Designing an antibody Fv against a YCII-related domain protein

The target is a YCII-related domain-containing protein from Actinomycetes. The site is a helical stretch rich in charged residues, together with the neighbouring loop and strands.

Target sequence: MRYLMMIAGLESALPSDEEVVADPAHGDWLREMRRRGVLVTAARLRGSEDATSVQVRDDAVLIADGPFAESKEQIAGFALLDCRDLDEAIEVAAAHPVARVGVIEVRPLWE

Starting antibody Fv: VH: DVQLQQSGAELVRPGASVKLSCKASGYDFPRHWMHWVKQTPVHGLEWIGAIFPAKDLNAYSQKFKGKATKTADKSSSTAYMELRSLTSEDSAVYYCTIENTKIYTIDYWGQGTLVTVSS VL: DIVMTQSPKSMSMSVGERVTLSCKASENVNYYVSWYQQKPEQSPKLLIYGASNRYTGVPDRFTGSGSATDFTLTLSSVQAEDLADYYCGQDTDITVTFGAGTKLELK

Co-folded model of the target and the binder:
């Protein structure tokens, strides 16, 4: 079953790009999850200041700078997982380095 | 205990095909990558490819695409590799291997299968 | 493909000598390098994983070191039973590549 893994937290508490590159735990997680056969793809996202929100109202495209949700916690990355079940998806998420300083949400995909 | 038992030596003619087997025990066969490695005196160890049986995922070395085909039978915990269009350059010892489940590095090797291609 | 270049191709040594084998990667492989020993008529055996970790049962005279692209395997005092072929391999991804090997022979 596939799960979207959203990696989030307070931007002040999340590791910087330099900290991610310097910490082998991030690369180790990616390598291990590929070898377990559970990782489909993953990516880091730029900070919320680079977000653009788009909606259409009365046939008009409305564009705003910033994330669509007014929240202190922001998405910093994602992974697409293919796990046996939710218990494996939770195990995979709990092993991610950001789980200790932020929050990781796993959500099953419609099949 | 992890064990990999490979099929016996093969003597085959050029142009034929051969199907090698690797029976696994002592671990969760479908959910681990199994690798195949060729060994010759000239080239040493050459990685052929890997298979993840639970999802039928396959990876191949570019050199061995079109030469080797890997399959697995989950019910018998047996991996297979077929080598087609054999030439003298395919004469080698062929190993099946798996990674240790904690360090994810190849550490368990089958005993090897000698394939001899002669006219 | 990531190419692993081993040197020397062969080396003749006396028992008790210090040996250093080299393995160079064509691109950054972090520390995902392993070393294997193979004696005649035997399957390869894992010695070192993650560049520097000795596998279970490997004598402490074997020391792996290096990162990124340059890796070494050092035997502090070669024993007769250490005469074998030695291979490095990288496994940063599912694809694995091996060096061509170094033959360690008795002088």
């Amino acid at each position: 079953m596939r799960y979207l893994m959203m990696i989030a937290g307070l931007e002040s508490a999340l590791p910087s790009d330099e900290e991610v590159v310097a910490d082998p735990a991030h690369g180790d997680w990616l390598r291990e999850m590929r070898r377990r056969g559970v990782l489909v793809t993953a990516a880091r996202l730029r900070g919320s200041e680079d977000a653009t929100s788009v909606q259409v109202r009365d046939d008009a495209v409305l564009i705003a700078d910033g994330p669509f949700a007014e929240s202190k916690e922001q998405i910093a990355g994602f992974a697409l997982l293919d796990c046996r079940d939710l218990d494996e998806a939770i195990e995979v998420a709990a092993a991610h380095p950001v789980a200790r300083v932020g929050v990781i949400e796993v959500r099953p995909l419609w099949e | 205990d992890v064990q990999l038992q490979q099929s016996g030596a093969e003597l085959v003619r050029p142009g034929a095909s051969v199907k090698l087997s690797c029976k696994a025990s002592g671990y969760d066969f479908p959910r681990h990558w199994m690798h195949w490695v060729k060994q010759t005196p000239v080239h040493g160890l050459e990685w052929i490819g890997a298979i993840f049986p639970a999802k039928d995922l396959n990876a191949y070395s570019q050199k061995f695409k079109g030469k080797a085909t890997k399959t697995a039978d989950k019910s018998s915990s047996t991996a297979y590799m077929e080598l087609r269009s054999l030439t003298s350059e395919d004469s080698a010892v062929y190993y099946c291997t798996i990674e240790n489940t904690k360090i994810y590095t190849i550490d368990y090797w089958g005993q090897g299968t000698l394939v001899t291609v002669s006219s | 493909d990531i190419v692993m270049t081993q040197s020397p191709k062969s080396m003749s040594m006396s028992v008790g000598e210090r040996v250093t084998l080299s393995c160079k990667a064509s691109e950054n492989v972090n520390y995902y390098v392993s070393w294997y020993q193979q004696k005649p008529e035997q399957s390869p055996k894992l010695l070192i994983y993650g560049a520097s970790n000795r596998y279970t049962g490997v004598p402490d005279r074997f020391t792996g070191s290096g990162s990124a692209t340059d890796f070494t395997l050092t035997l502090s005092s070669v024993q007769a039973e250490d005469l074998a072929d030695y291979y490095c391999g990288q496994d940063t991804d599912i694809t694995v590549t091996f060096g061509a090997g170094t033959k360690l022979e008795l002088k």

All structures here are predicted, and changes in binding come from a computational assessment of those interfaces, not from measurement. Numbering runs sequentially along each chain. Antibody residues are marked VH or VL, and unmarked residues belong to the target.

At the start, VL Tyr31 and VL Tyr32 hold the target's Asp28, while VL Asp91 pairs with Arg31 and Arg35. VH Trp33, VH Glu99 and VH Tyr104 gather around Arg35, and VH Phe52 and VH Lys55 meet the end of the helix. Each candidate is built on the current lead, initially this design, and compared with it.

Here is what changing VL tyrosine 31 to arginine and VL tyrosine 32 to phenylalanine does: it lowers predicted affinity. Both tyrosines hydrogen-bond to Asp28, with VL Tyr31 also resting on Pro24 and VL Tyr32 on Arg31. The candidate has no reliable pose, but losing both hydroxyls is a plausible cause.

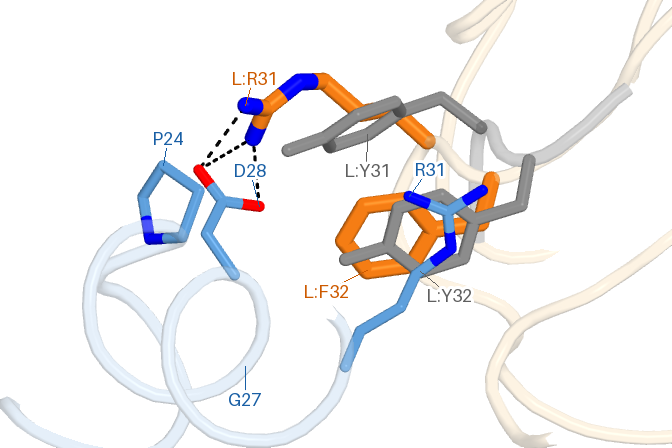
VL tyrosine 31 to arginine and VL tyrosine 32 to phenylalanine near target Pro24, Asp28 and Arg31, with old side chains gray, new ones orange and target residues blue. In every panel, a dashed line is a polar contact in that particular model; only those that persist from model to model count as bonds in the text.

If VL tyrosine 31 to valine and VL tyrosine 32 to asparagine are introduced, binding is predicted to weaken. No dependable pose emerges here either. These smaller side chains probably cannot reproduce the tyrosines' combination of a broad packing face and a polar tip reaching Asp28.

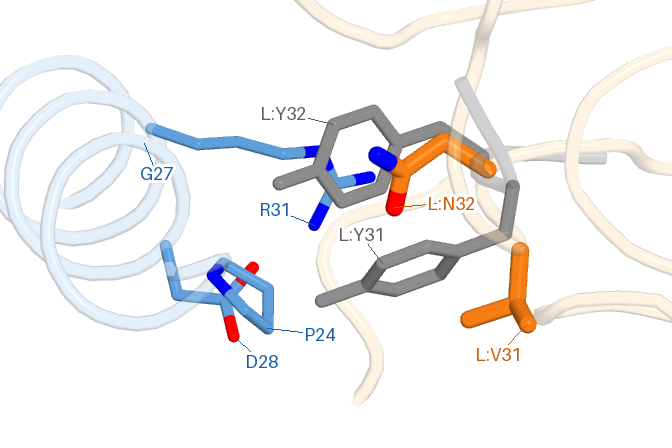
VL tyrosine 31 to valine and VL tyrosine 32 to asparagine, with target Pro24, Gly27, Asp28 and Arg31.

For predicted binding, VH arginine 31 to valine with VL aspartate 93 to valine is beneficial, and this becomes the current lead. VH Arg31 forms a salt bridge with Glu88 but also lies against the like-charged Arg84, whereas valine makes no lasting contact. VL position 93 gives up a backbone hydrogen bond to Arg35 and now grazes Arg34. The pose shifts: VH Trp33 and VH Glu99 move from Arg35 to Arg34, VH Leu57 reaches Gly37, and VH Lys55 loses its salt bridge to Asp82. Relief of charge repulsion may help, though neither substitution can be credited alone.

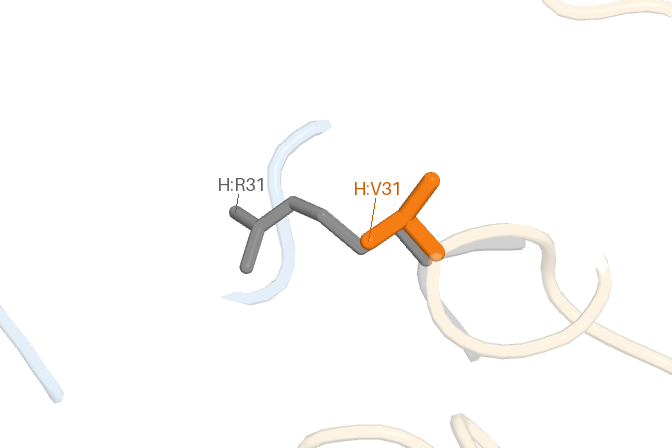
VH arginine 31 to valine, with the old binder laid onto the new pose and no target residue near enough to draw.

Changing VH phenylalanine 52 to glutamine and VL aspartate 91 to tryptophan makes the antibody bind far worse in the model. In the current lead, the phenylalanine lies against Arg36 and Gly37, and the aspartate pairs with Arg31. The new pose is uncertain, but the candidate sacrifices both a flat packing surface and a complementary charge.

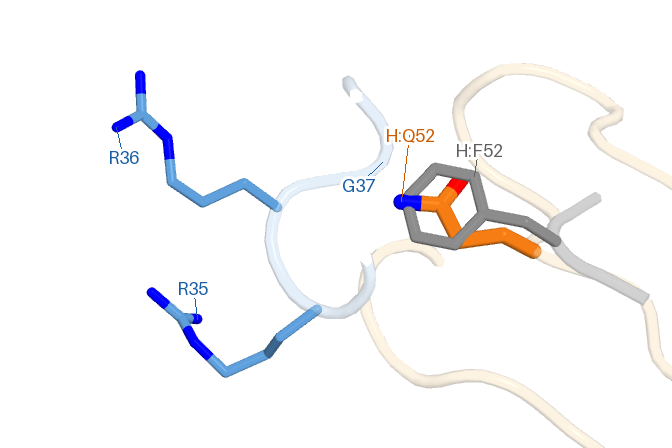
VH phenylalanine 52 to glutamine, with target Arg35, Arg36 and Gly37.

The antibody is next changed by VH glutamate 99 to aspartate and VH tyrosine 104 to phenylalanine, and what follows is a predicted impairment. The glutamate forms a salt bridge with Arg34, while the tyrosine covers Arg31, Glu32 and Arg35 and hydrogen-bonds to Glu32. Without a trustworthy pose, we can only suspect that the shorter acid falls short of Arg34 or that the ring sits poorly without its hydroxyl.

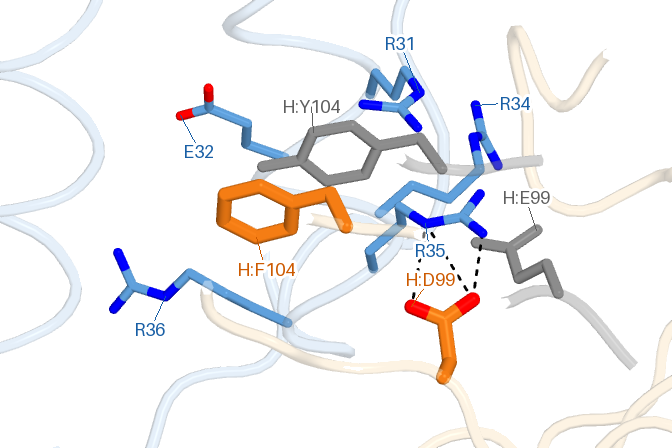
VH glutamate 99 to aspartate and VH tyrosine 104 to phenylalanine, with target Arg31, Glu32 and Arg34 to Arg36.

For the candidate with VH tryptophan 33 to leucine and VH tyrosine 104 to leucine, we expect much weaker binding than the current lead's. The tryptophan rests on Arg34 and hydrogen-bonds to its backbone, which a leucine side chain cannot do. The tyrosine's bond to Glu32 is forfeited too. The model settles on no pose, leaving the blame unassigned.

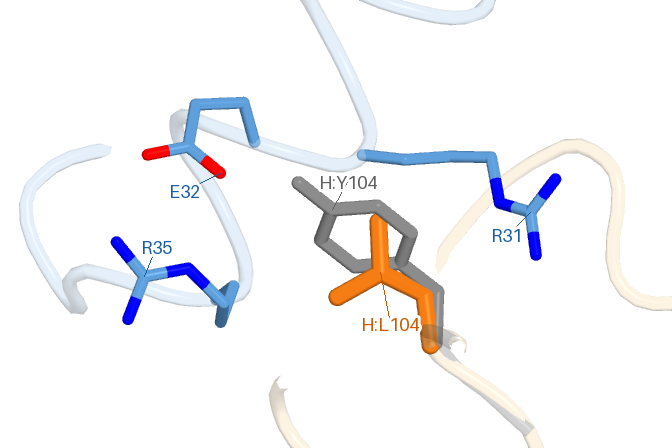
VH tyrosine 104 to leucine, laid onto the earlier design's pose, with target Arg31, Glu32 and Arg35.

Here is the effect of VH isoleucine 103 to proline with VH tyrosine 104 to leucine: predicted affinity rises, giving a new current lead. The isoleucine only brushes Arg31, and proline has no persistent contact. Leucine lets go of Glu32 but keeps the backbone hydrogen bond to Arg31 and the packing on Arg31 and Arg35. VL Asp91 gains a salt bridge to Arg34 and a backbone hydrogen bond to Arg31, and VL Val93 meets Leu30. Since the same leucine appears in the previous candidate, that loss probably reflects removing VH Trp33, unless leucine needs proline beside it to shape the loop.

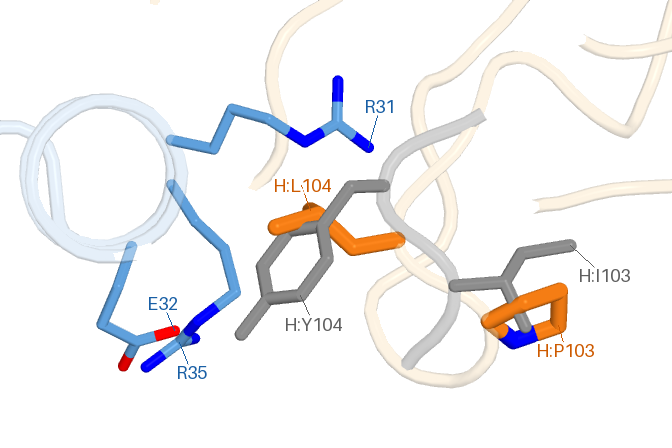
VH isoleucine 103 to proline and VH tyrosine 104 to leucine, with target Arg31, Glu32 and Arg35.

If VH leucine 57 to isoleucine and VL isoleucine 94 to threonine are introduced, modelled binding improves, and both are carried forward in the current lead. VH position 57 moves from Gly37 to Val40, where a branched hydrocarbon may find a better partner than glycine offers. VL Ile94 has no steady contact by now, and threonine just skims Ala42. Their separate contributions are unknown.

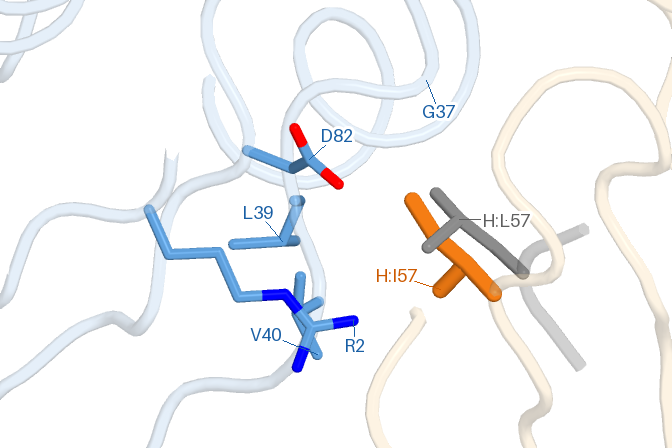
VH leucine 57 to isoleucine, with target Arg2, Gly37, Leu39, Val40 and Asp82.

For computed binding, VH threonine 101 to tyrosine with VL tyrosine 31 to glutamate is harmful. Both threonine and tyrosine at VH position 101 lean on Arg35. The VL glutamate, however, loses the contacts with Pro24 and Asp28, and neighbouring VL Asn30 releases Ala22 and Pro24. An acid is likely a poor replacement for a ring that hydrogen-bonds to an aspartate.

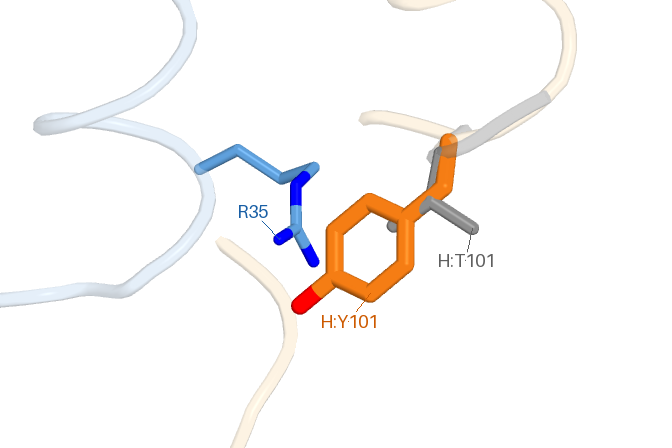
VH threonine 101 to tyrosine, with target Arg35.

Changing VH leucine 104 to glycine and VL valine 93 to serine makes predicted binding worse. Leucine covers Arg31 and Arg35, whereas glycine hardly meets Arg31. Serine trades valine's packing on Leu30, Arg31 and Arg34 for a backbone hydrogen bond to Arg34. VH Pro103 takes over the leucine's contacts, but VH Thr101 leaves Arg35 and VL Asp91 loses Arg34. The nonpolar bulk seems useful, since arginine's long stem offers a packing surface as well as carrying a charge.

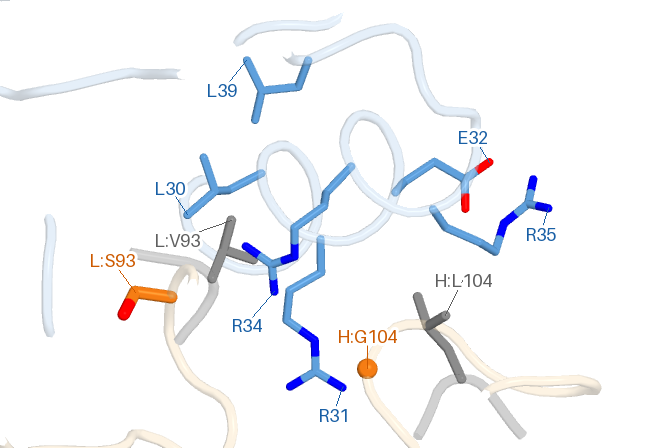
VH leucine 104 to glycine and VL valine 93 to serine, with target Leu30, Arg31, Arg34 and Arg35.

With VH lysine 55 to tyrosine and VL tyrosine 31 to methionine, what follows is a large predicted impairment. The lysine hydrogen-bonds to the backbones of Gly37 and Asp82, a job suited to its flexible, charged tip. Methionine cannot supply the VL tyrosine's hydroxyl for Asp28. No credible pose results, perhaps because both edges of the interface are disturbed.

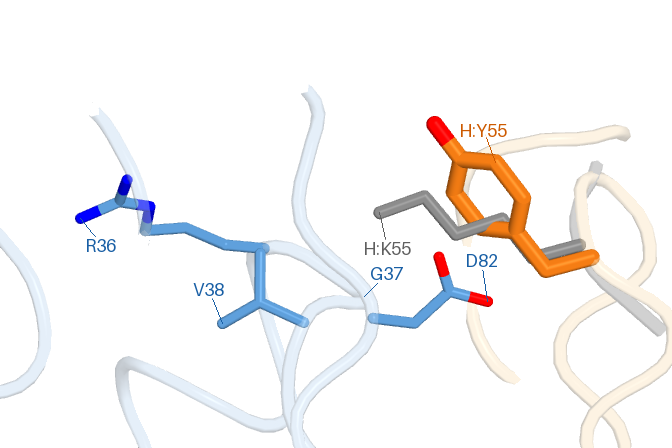
VH lysine 55 to tyrosine, laid onto the earlier design's pose, with target Arg36, Gly37, Val38 and Asp82.

For VH valine 31 to aspartate with VL aspartate 91 to tyrosine, we expect binding well below the current lead's. The valine is only at the fringe of Arg35, but VL Asp91 bridges Arg31 and Arg34. The pose is unresolved, and removing that central charge is the likelier cause.

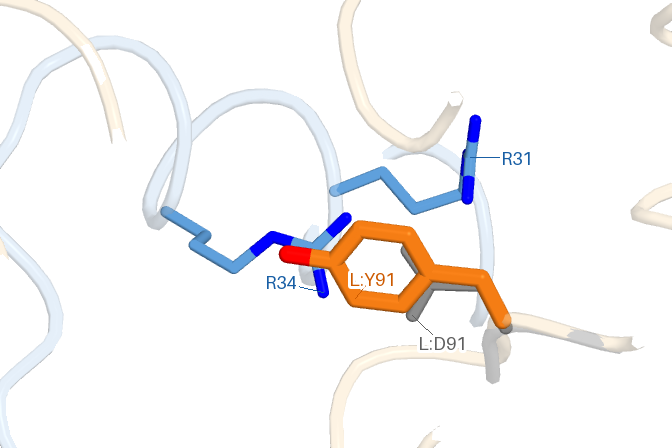
VL aspartate 91 to tyrosine, laid onto the earlier design's pose, with target Arg31 and Arg34.

Here is what VH lysine 55 to methionine and VL valine 96 to threonine do: they sharply lower predicted affinity. Methionine has similar reach to lysine but no amino group to offer the Gly37 and Asp82 backbones. The valine makes only glancing contact with Arg34, so suspicion falls on the lysine's loss, though there is no firm pose to check.

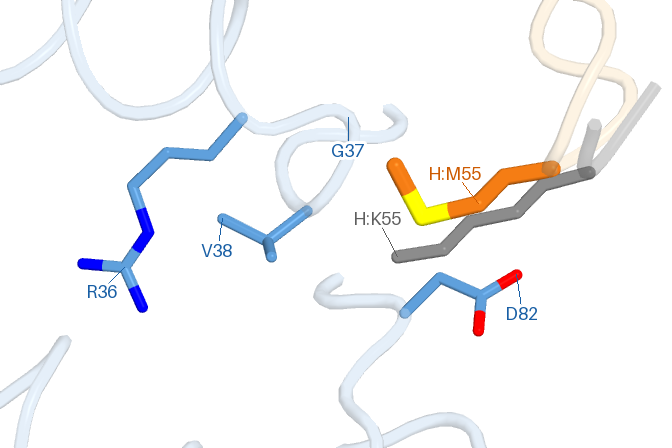
VH lysine 55 to methionine, laid onto the earlier design's pose, with target Arg36, Gly37, Val38 and Asp82.

If VH phenylalanine 52 to histidine and VL aspartate 91 to tyrosine are introduced, binding is predicted to weaken greatly. Histidine keeps Gly37 and hydrogen-bonds to the Arg35 backbone but leaves Arg36. Tyrosine holds neither of the aspartate's arginines. As the pose shifts, VH Lys55 loses its backbone bonds and VH Ile57 leaves Val40, and new VL packing on Val21 and Leu30 apparently cannot compensate.

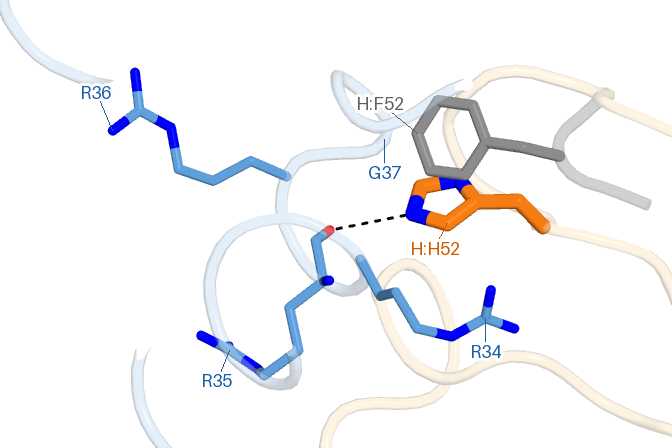
VH phenylalanine 52 to histidine, with target Arg34, Arg35, Arg36 and Gly37.

For modelled binding, VH isoleucine 57 to valine with VL asparagine 28 to threonine is very harmful. VL position 28 stays against Val21. The shorter VH valine only skirts Gly37, Leu39, Val40 and Asp82, where isoleucine sits firmly on Val40. Reach may matter, but these modest changes do not fully explain so large a drop.

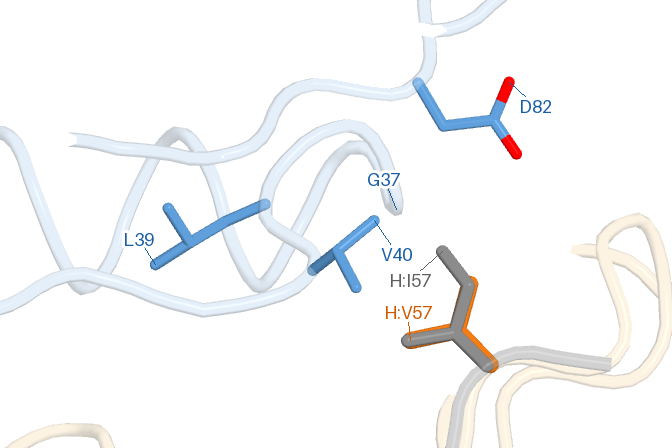
VH isoleucine 57 to valine, with target Gly37, Leu39, Val40 and Asp82.

Changing VL asparagine 30 to methionine and VL aspartate 91 to tyrosine makes predicted binding far worse. Methionine exchanges a hydrogen bond to the Ala22 backbone and packing on Pro24 for contact with Val20 and Val21. Tyrosine hydrogen-bonds to Arg34, but the salt bridges are gone. The pose moves, costing VH Phe52 its contact with Arg36 and VH Leu104 its backbone bond to Arg31. Every aromatic tried at VL position 91 accompanies a large loss, which suggests the acid matters, although it is never replaced alone.

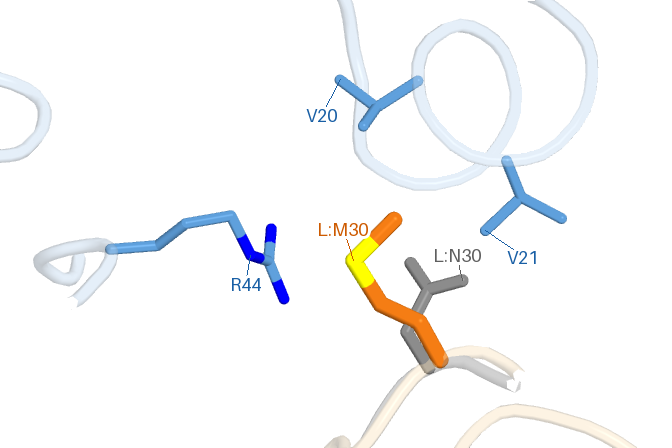
VL asparagine 30 to methionine, with the old binder laid onto the new pose, near target Val20, Val21 and Arg44.

The antibody is changed by VH phenylalanine 52 to asparagine and VL valine 93 to leucine, and the predicted result is impairment. Asparagine only brushes Arg35 to Gly37. Leucine, like serine before it, makes a backbone hydrogen bond to Arg34 without valine's packing, suggesting that shape matters as well as hydrophobicity. VH Trp33 gains contact with Arg35, but VH Ile57 slips from Val40 to Gly37, VL Tyr31 loses its bond to Asp28, and VL Asp91 loses Arg34.

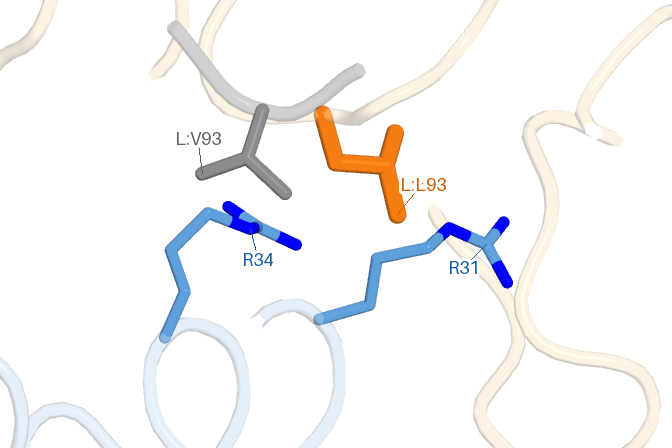
VL valine 93 to leucine, with the old binder laid onto the new pose, near target Arg31 and Arg34.

The best design overall is therefore the current lead, carrying VH Val31, Ile57, Pro103 and Leu104 with VL Val93 and Thr94. It is predicted to bind far better than the start, with moderate confidence in its interface.

Final antibody Fv: VH: DVQLQQSGAELVRPGASVKLSCKASGYDFPVHWMHWVKQTPVHGLEWIGAIFPAKDINAYSQKFKGKATKTADKSSSTAYMELRSLTSEDSAVYYCTIENTKPLTIDYWGQGTLVTVSS VL: DIVMTQSPKSMSMSVGERVTLSCKASENVNYYVSWYQQKPEQSPKLLIYGASNRYTGVPDRFTGSGSATDFTLTLSSVQAEDLADYYCGQDTVTTVTFGAGTKLELK

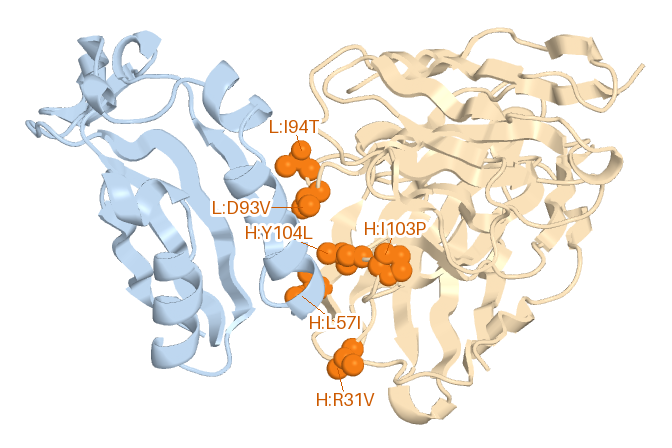
The final complex, with the target pale blue, the binder pale orange and side chains that differ from the start as orange spheres.

The predictions favor a binder that meets the target's arginines with both charge and packing. Acids at VL Asp91 and VH Glu99 engage Arg31 and Arg34, while VH Trp33, VH Leu104 and VL Val93 lie along Leu30, Arg31, Arg34 and Arg35. On one side, Pro24 and Asp28 suit the rings and hydroxyls of VL Tyr31 and VL Tyr32, with VL Asn30 bonding to the Ala22 backbone. On the other, the model favors VH Phe52 over Arg36 and Gly37, VH Lys55 donating hydrogen bonds to the Gly37 and Asp82 backbones, and VH Ile57 reaching Val40.

Because substitutions come in pairs, each single-position preference is an inference. With that caution, the predictions argue against aromatics at VL 91, replacing either VL tyrosine, uncharged residues at VH 55, polar ones at VH 52, shrinking VH 57 or stripping VH 104 to glycine, and serine or leucine at VL 93.